This minibinder has 63 residues and three helices, and its target is fatty acid-binding protein homolog 3 from Rhabditida.

Target: MNLYLTLFSFCFLAIMAEAASEIPEKFFGKYDLDRSENFDEFLAAKGVSWFVRQMIKLAKVSKVLAKNETPGKYNMENLTSKKNTLYHGWELGKTFEAEGLDGVAHKITFSFKDGVLSEHHIRLNDPEHSAETYYYTIENDQLVMKMVNNGITCRRWFKRSTGKK

Starting design: MTEKQKQLVKEMKELLAVLEKIKSGKVSEEEKKRKEKEADEMWAFLYDEAMKNPEYRKGFGLL

Predicted structure:
């Protein structure tokens, strides 16, 4: 009698733990950059020149987050008019290698905890000094990307696509 | 700064100013589409030029 209740409790807890390690449904979709806060200041603090910061401000960015066809795997895409990154088939907590929008190889790890999707990067051309983490939340059905450096918090808001692109 | 660089800076500033007007809703949908296309083309050109210089690449990974 107690064995069945104990096994059911463990199975239920295991299912709840698995759900806590999954990306919630509200994160999935295609999003277009709408606005940014402190992005110029954030880039300047990272040593990005004024000229390059003007170039970056011209970028029209879309992001896609979706389930992969294989259960437990996901896709993240960064889309611009020139360069795309198509990160397909990754798992939470598992590092993979792919090219970033900067044209260099990165080690990338996604994780999910407490409503926050984290994207950790190490550039392979500067592995000891390039660690960065981007934090994504859903706020008012928008994808909000947060980056922090030297006390500067940058936020970028991405609105769901209207179907036009 | 060379004359070519000065012209590029001028063109970037003009496009950025128009894109801000678009956010405020002060332009037609036709003008919006034209200016967004111009910005996409400028971005593609600048991206190619930036990738030729490792110092310029750093910020492009933060999009």
């Amino acid at each position: 009698m107690n064995l069945y209740l104990t096994l059911f409790s463990f199975c239920f807890l295991a299912i709840m733990a698995e759900a806590a390690s999954e990306i919630p449904e509200k994160f999935f979709g295609k999003y277009d950059l709408d606005r940014s806060e402190n992005f110029d200041e954030f880039l300047a603090a990272k040593g990005v020149s004024w000229f390059v910061r003007q170039m970056i401000k011209l970028a029209k960015v879309s992001k896609v987050l979706a389930k992969n066809e294989t259960p437990g795997k996901y896709n993240m895409e960064n889309l611009t008019s020139k360069k795309n990154t198509l990160y397909h088939g990754w798992e939470l907590g598992k590092t993979f290698e792919a090219e970033g929008l900067d044209g260099v190889a990165h080690k990338i790890t996604f994780s999910f905890k407490d409503g926050v999707l984290s994207e950790h990067h190490i550039r392979l051309n500067d592995p000891e000094h390039s660690a960065e983490t981007y934090y994504y939340t859903i706020e008012n059905d928008q994808l909000v990307m947060k980056m922090v450096n030297n006390g500067i918090t940058c936020r970028r808001w991405f609105k769901r696509s209207t179907g036009k692109k | 700064m060379t004359e070519k660089q000065k012209q590029l800076v001028k063109e970037m500033k003009e496009l950025l100013a128009v894109l801000e007007k678009i956010k405020s809703g002060k332009v037609s949908e036709e003008e919006k589409k034209r200016k967004e296309k111009e910005a996409d083309e400028m971005w593609a050109f600048l991206y190619d030029e930036a990738m030729k210089n490792p110092e310029y690449r750093k910020g492009f990974g933060l999009l």

Binder helix 1 lies along the target's helical stretch from W50 to L58. Helix 2 sets W43 against target M55, A59 and T80, while Y47 and D48 meet target K82. Helix 3 and the tail reach toward target F42, Y134 and R156.

All structures and effects here come from computation, and none has been confirmed by experiment. Each variant is compared with the reference, the best design so far. Residues belong to the binder unless marked as the target's.

## Variant 1

What happens with L16->F and Y47->S?

Prediction: The pair is expected to hurt. Y47 rests against target K82 and K83 and hydrogen-bonds to the target's L101 backbone, which serine is too short to reach. F16 trades target K57 for Q54, and helix 1 loses contacts with target W50, so either mutation could be responsible.

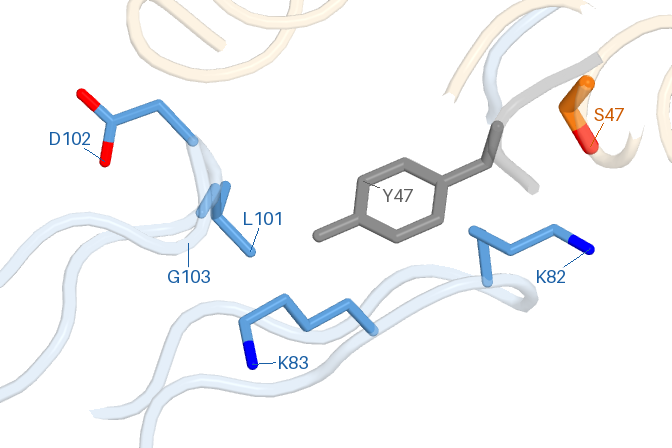
Y47->S beside target K82, K83 and L101, with the old side chain gray, the new one orange and target residues blue. The close-ups each come from a single predicted structure, whose polar contacts are dashed; the text counts only contacts that most of the models share.

## Variant 2

Does L63->I matter?

Prediction: It is predicted to be harmless, with no gain either. Isoleucine exchanges target A59 for F39 and I56 but keeps target V61, L101 and the backbone hydrogen bond to R156. This greasy site seems to accept either shape.

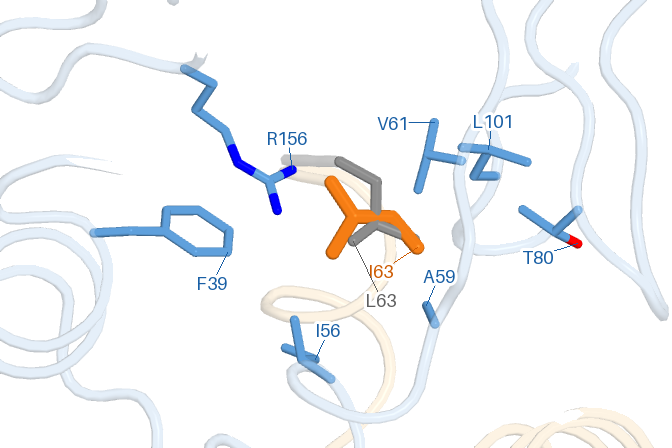
L63->I among target F39, I56, V61 and L101.

## Variant 3

How do L62->Y and L63->M fare together?

Prediction: They are predicted to boost binding and become part of the reference. Y62 keeps leucine's target partners, F42, L43, K46 and Y134, adds R123 and M147, and hydrogen-bonds to E132. A ring with a polar tip plausibly suits this partly charged pocket. M63 touches target I56 and V61, and its share of the gain is unknown.

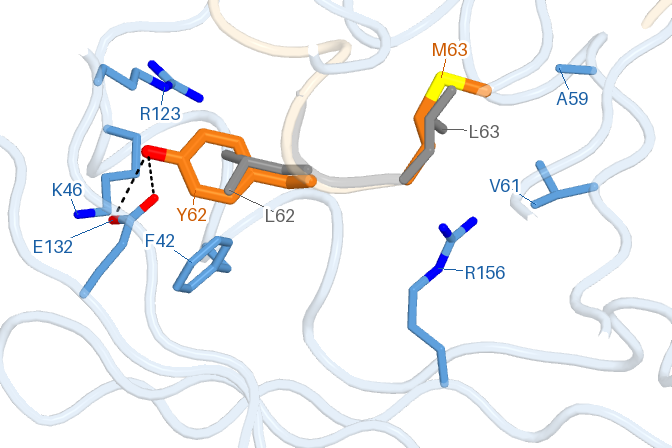
L62->Y and L63->M with target F42, K46, V61, E132 and R156.

## Variant 4

What follows from W43->M and A50->W?

Prediction: The variant ranks far lower. In helix 2, M43 gives up tryptophan's hydrogen bond to target T80 and its contact with A59. W50 extends alanine's contact with target M55 to V52 and I56, but its bulk may displace helix 1, whose contacts shift.

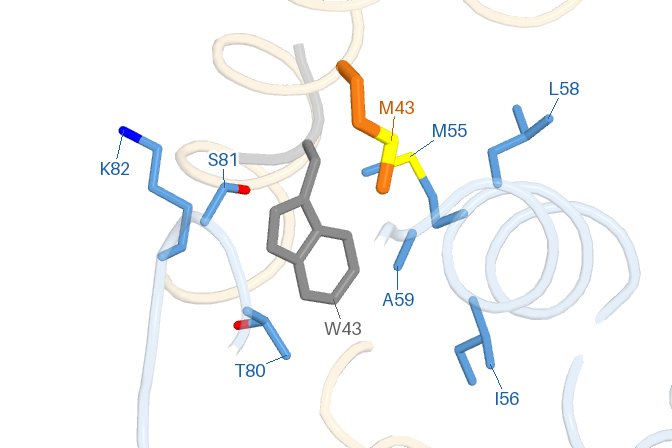
W43->M near target M55, L58, A59 and T80.

## Variant 5

What does G59->M do in helix 3?

Prediction: The predicted effect is strongly negative. Glycine only grazes target L43, V48 and I56. Methionine leans on target V48 and V52, but hydrogen bonds from helix 2 to target T80 and S81 vanish. A long side chain here probably pushes the binder out of position.

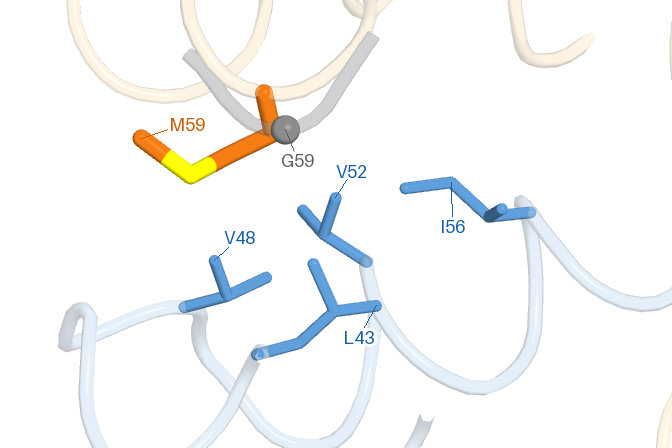
G59->M facing target L43, V48, V52 and I56.

## Variant 6

What is the effect of Y47->P with M63->N?

Prediction: The pair is expected to hurt badly, and no reliable binding pose emerges. Proline removes the ring beside target K82 and could distort helix 2, while asparagine replaces a greasy partner for target I56 and V61. Both explanations are tentative.

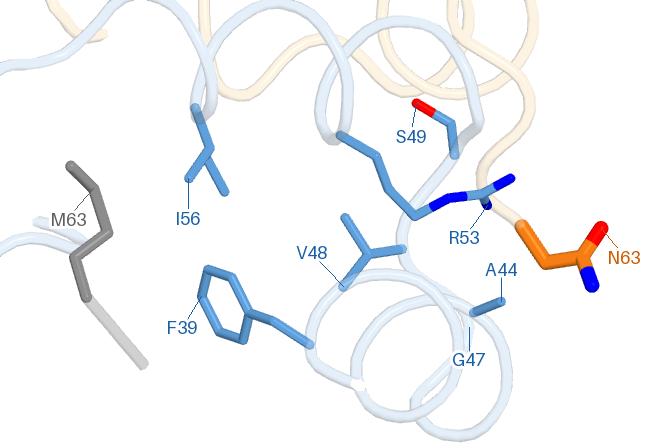
M63->N, overlaid on the earlier design's pose, near target F39, R53 and I56.

## Variant 7

How does G61->P compare?

Prediction: It ranks higher and is carried forward. Glycine has only faint contact with target D102, R123 and Y134, whereas proline nestles against target L43, V48, V52 and I56. Its ring adds nonpolar surface and may stiffen the binder's end. Neighboring Y62 moves toward target N78 and E119.

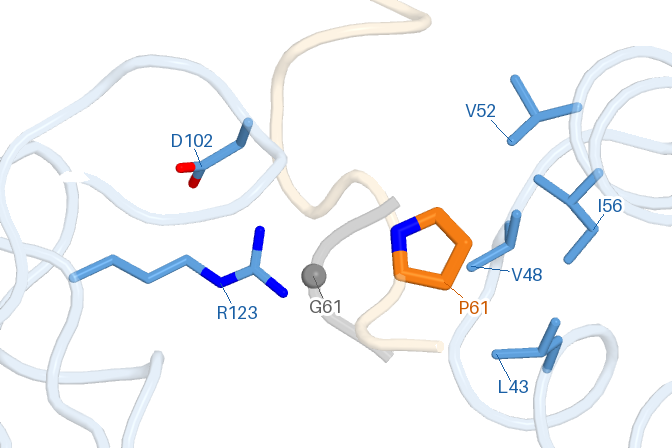
G61->P with target L43, V48, V52 and I56.

## Variant 8

What about Y47->I?

Prediction: This mutation is predicted to diminish binding. Isoleucine still touches target K82 and K83 but cannot hydrogen-bond to the target's L101 backbone. Tyrosine's reach and hydroxyl appear to matter here.

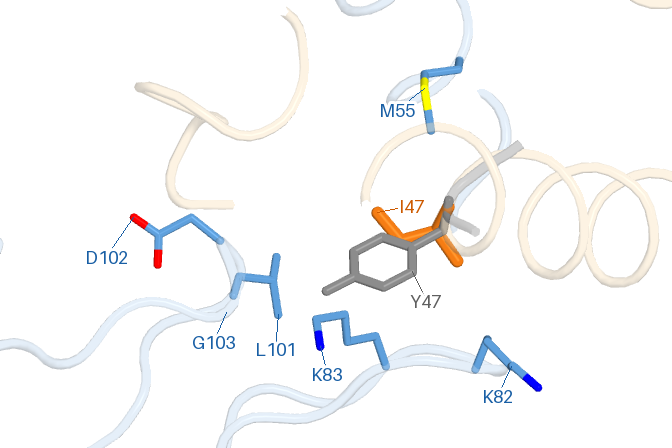
Y47->I beside target K82, K83 and L101.

## Variant 9

Where do A50->G and K58->R leave the design?

Prediction: It ranks lower. Glycine loses alanine's contact with target M55 and may loosen helix 2. Position 58, previously just brushing target D126, gains a backbone hydrogen bond to target R123, evidently without compensating.

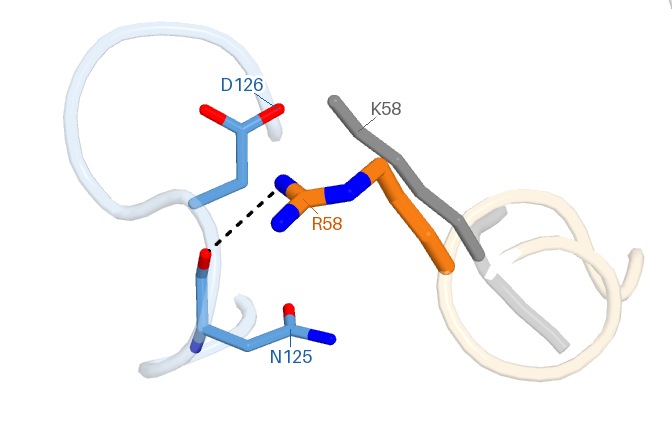
K58->R near target N125 and D126.

## Variant 10

What comes of L46->A and M63->H?

Prediction: The combination is predicted to be very harmful. A46 keeps target M55 but loses F51. Histidine makes only glancing contacts, where methionine fits against target I56, V61 and L101 and bonds through its backbone to R156. Both mutations remove hydrophobic contact, the likely cost.

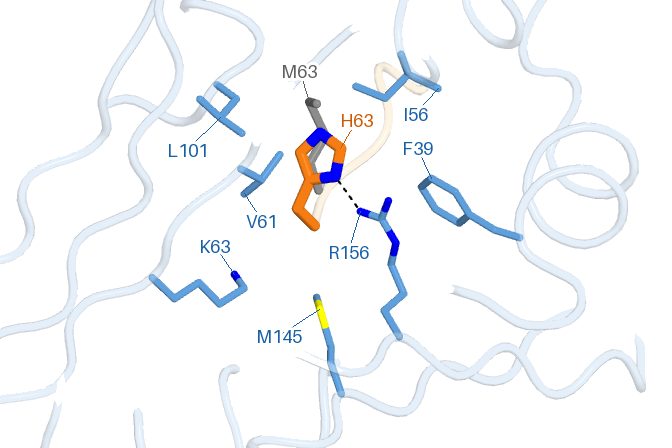
H63, from M63->H, among target F39, I56, V61, L101 and R156.

## Variant 11

How do L16->F and Y62->H perform?

Prediction: Their predicted effect is negative. F16 retains leucine's target partners, Q54, K57 and L58, though nearby helix 1 contacts shift. H62 keeps only target Y134 and loses the hydrogen bonds to target N78 and E119. The contributions cannot be separated.

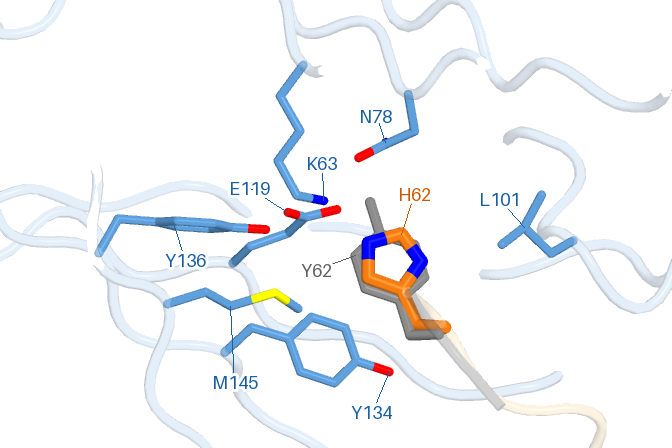
Y62->H near target N78, E119, Y134 and M145.

## Variant 12

What happens when V9->A joins M12->F?

Prediction: Binding is predicted to diminish sharply. V9 and M12 both cover target W50 and F51. Alanine has no lasting contact, and F12 sits against target Q54, M55 and L58 instead. Uncovering the two target rings is a plausible cause.

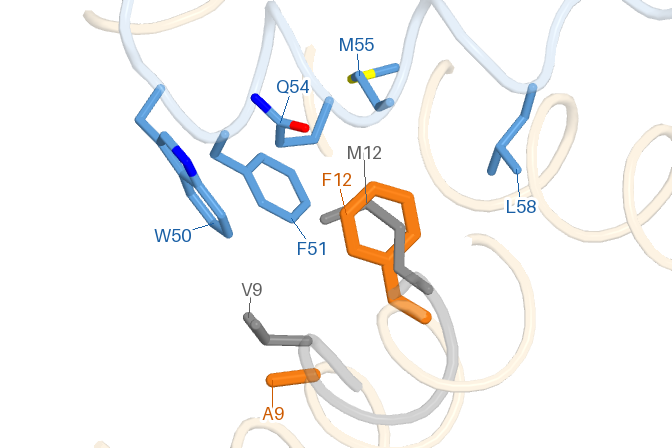
V9->A and M12->F along target W50, F51, Q54, M55 and L58.

## Variant 13

What does Y62->L change?

Prediction: The rank stays about level, and the reference is unchanged. Leucine keeps only target Y134, dropping the hydrogen bonds to target N78 and E119. Those bonds apparently contribute little in this pose, so their loss alone is a poor explanation for variant 11.

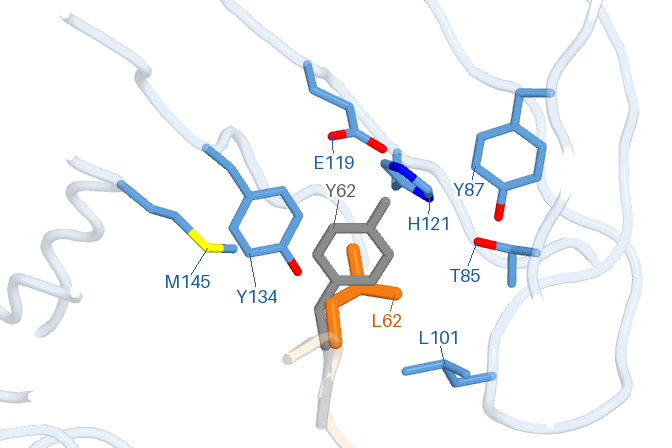
Y62->L near target E119, H121, Y134 and M145.

## Variant 14

How do V9->L and A44->R affect the ranking?

Prediction: The predicted effect is neutral, and neither is kept. L9 holds target W50 but loses F51. R44 retains alanine's contact with target K82 and adds a hydrogen bond to the target's S81 backbone. The effects may cancel, or both may be small.

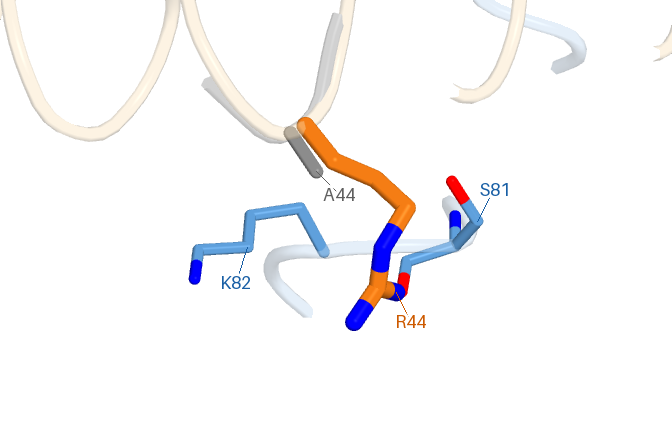
A44->R beside target S81 and K82.

## Variant 15

What results from K21->E and D40->S?

Prediction: The pair is expected to help, and this variant becomes the reference. Position 21 has no steady target contact before or after, and S40 gives up aspartate's contact with target S81, so local contacts do not explain the gain. Elsewhere, W43 gains a hydrogen bond to the target's M55 backbone, and Y62 returns to the pocket by target F42 and E132.

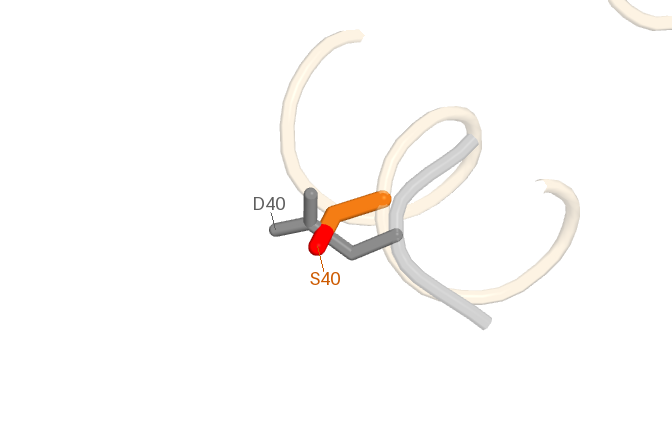
D40->S, with the old binder overlaid on the new pose and no target residue close enough to draw.

## Variant 16

How does M12->V fare?

Prediction: It is predicted to be harmful. Methionine spans target W50, F51, Q54 and M55, while valine reaches only F51. K13 and L16 also let go of target W50. This patch seems to need a longer side chain.

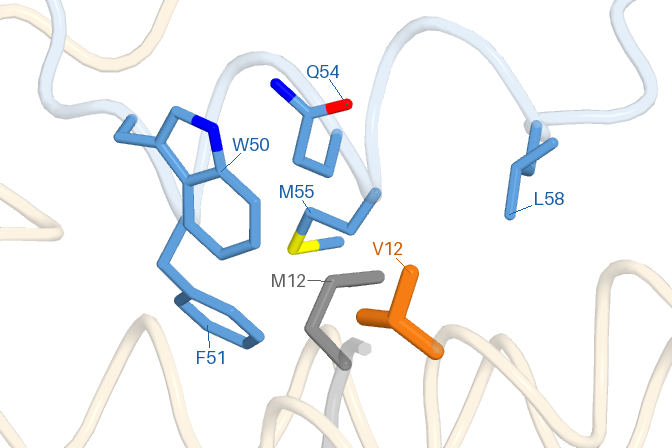
M12->V facing target W50, F51, Q54 and M55.

## Variant 17

What does Y62->L do in the present reference?

Prediction: Here it ranks lower. Leucine keeps target F42, L43, K46 and Y134 but loses F39, M147 and the hydrogen bonds to R123, E132 and R156. The contrast with variant 13 suggests that tyrosine's advantage depends on its occupying this pocket.

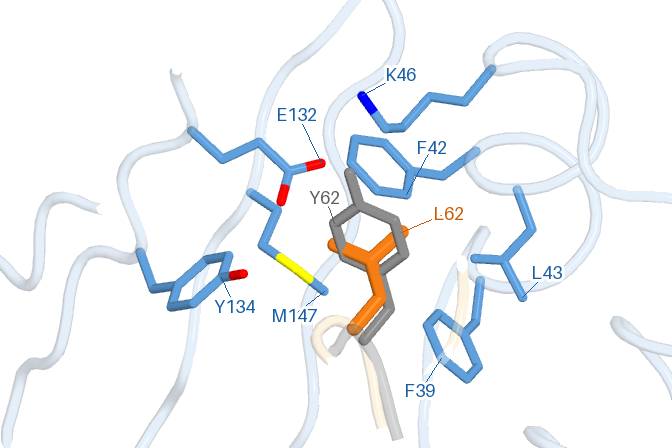
Y62->L among target F39, F42, L43, E132 and M147.

## Variant 18

What is the outcome of Y56->H?

Prediction: It is expected to hurt. Both rings touch target F51 and V52, but histidine is smaller and more polar, probably a poorer match for that surface. K58 and P61 also lose their links to target R123.

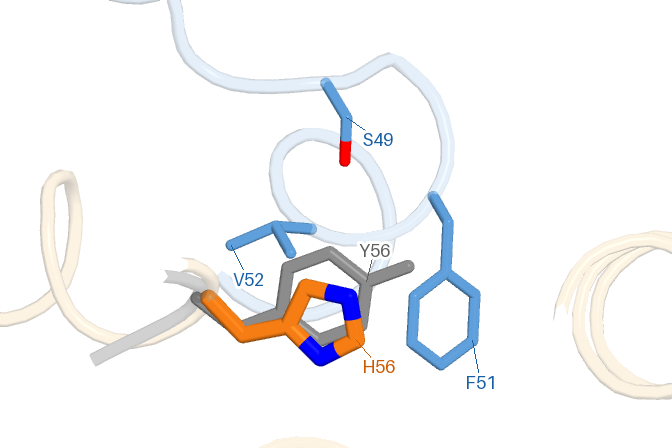
Y56->H beside target S49, F51 and V52.

## What the predictions favor

Variant 15 is the best design overall, carrying K21->E, D40->S, G61->P, L62->Y and L63->M. It ranks far above the start, with a confidently modelled interface.

Final design: MTEKQKQLVKEMKELLAVLEEIKSGKVSEEEKKRKEKEASEMWAFLYDEAMKNPEYRKGFPYM

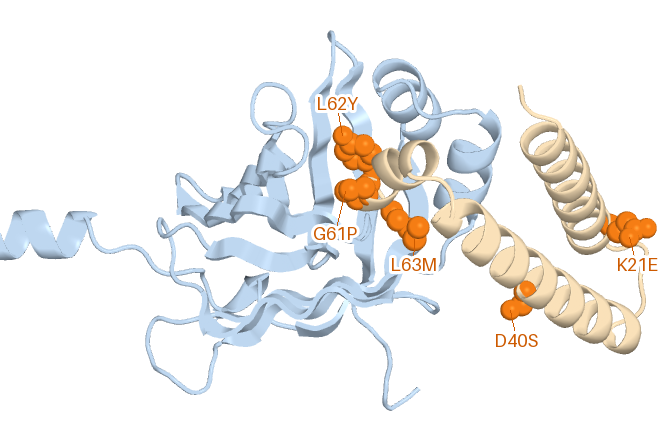
The final complex, with the target pale blue, the binder pale orange and side chains that differ from the start as orange spheres.

The predictions favor broad nonpolar cover for target W50, F51, V52, M55 and L58. Single mutations support a long methionine at binder position 12 and tyrosine at 56. Paired mutations suggest, less firmly, keeping V9, W43, L46 and A50. Beside target K82, position 47 does best with tyrosine.

At the binder's end, the models prefer glycine to methionine at 59 and proline to glycine at 61. Position 62 favors tyrosine when its ring can meet target F42 and its hydroxyl can reach E132. Position 63 accepts leucine, isoleucine or methionine near target I56.

The changes to avoid are bulk at 59, smaller side chains at 12, 47 or 56, and probably polar residues at 63. An added hydrogen bond does not by itself ensure a predicted gain, and a mutation's effect can change when the pose does.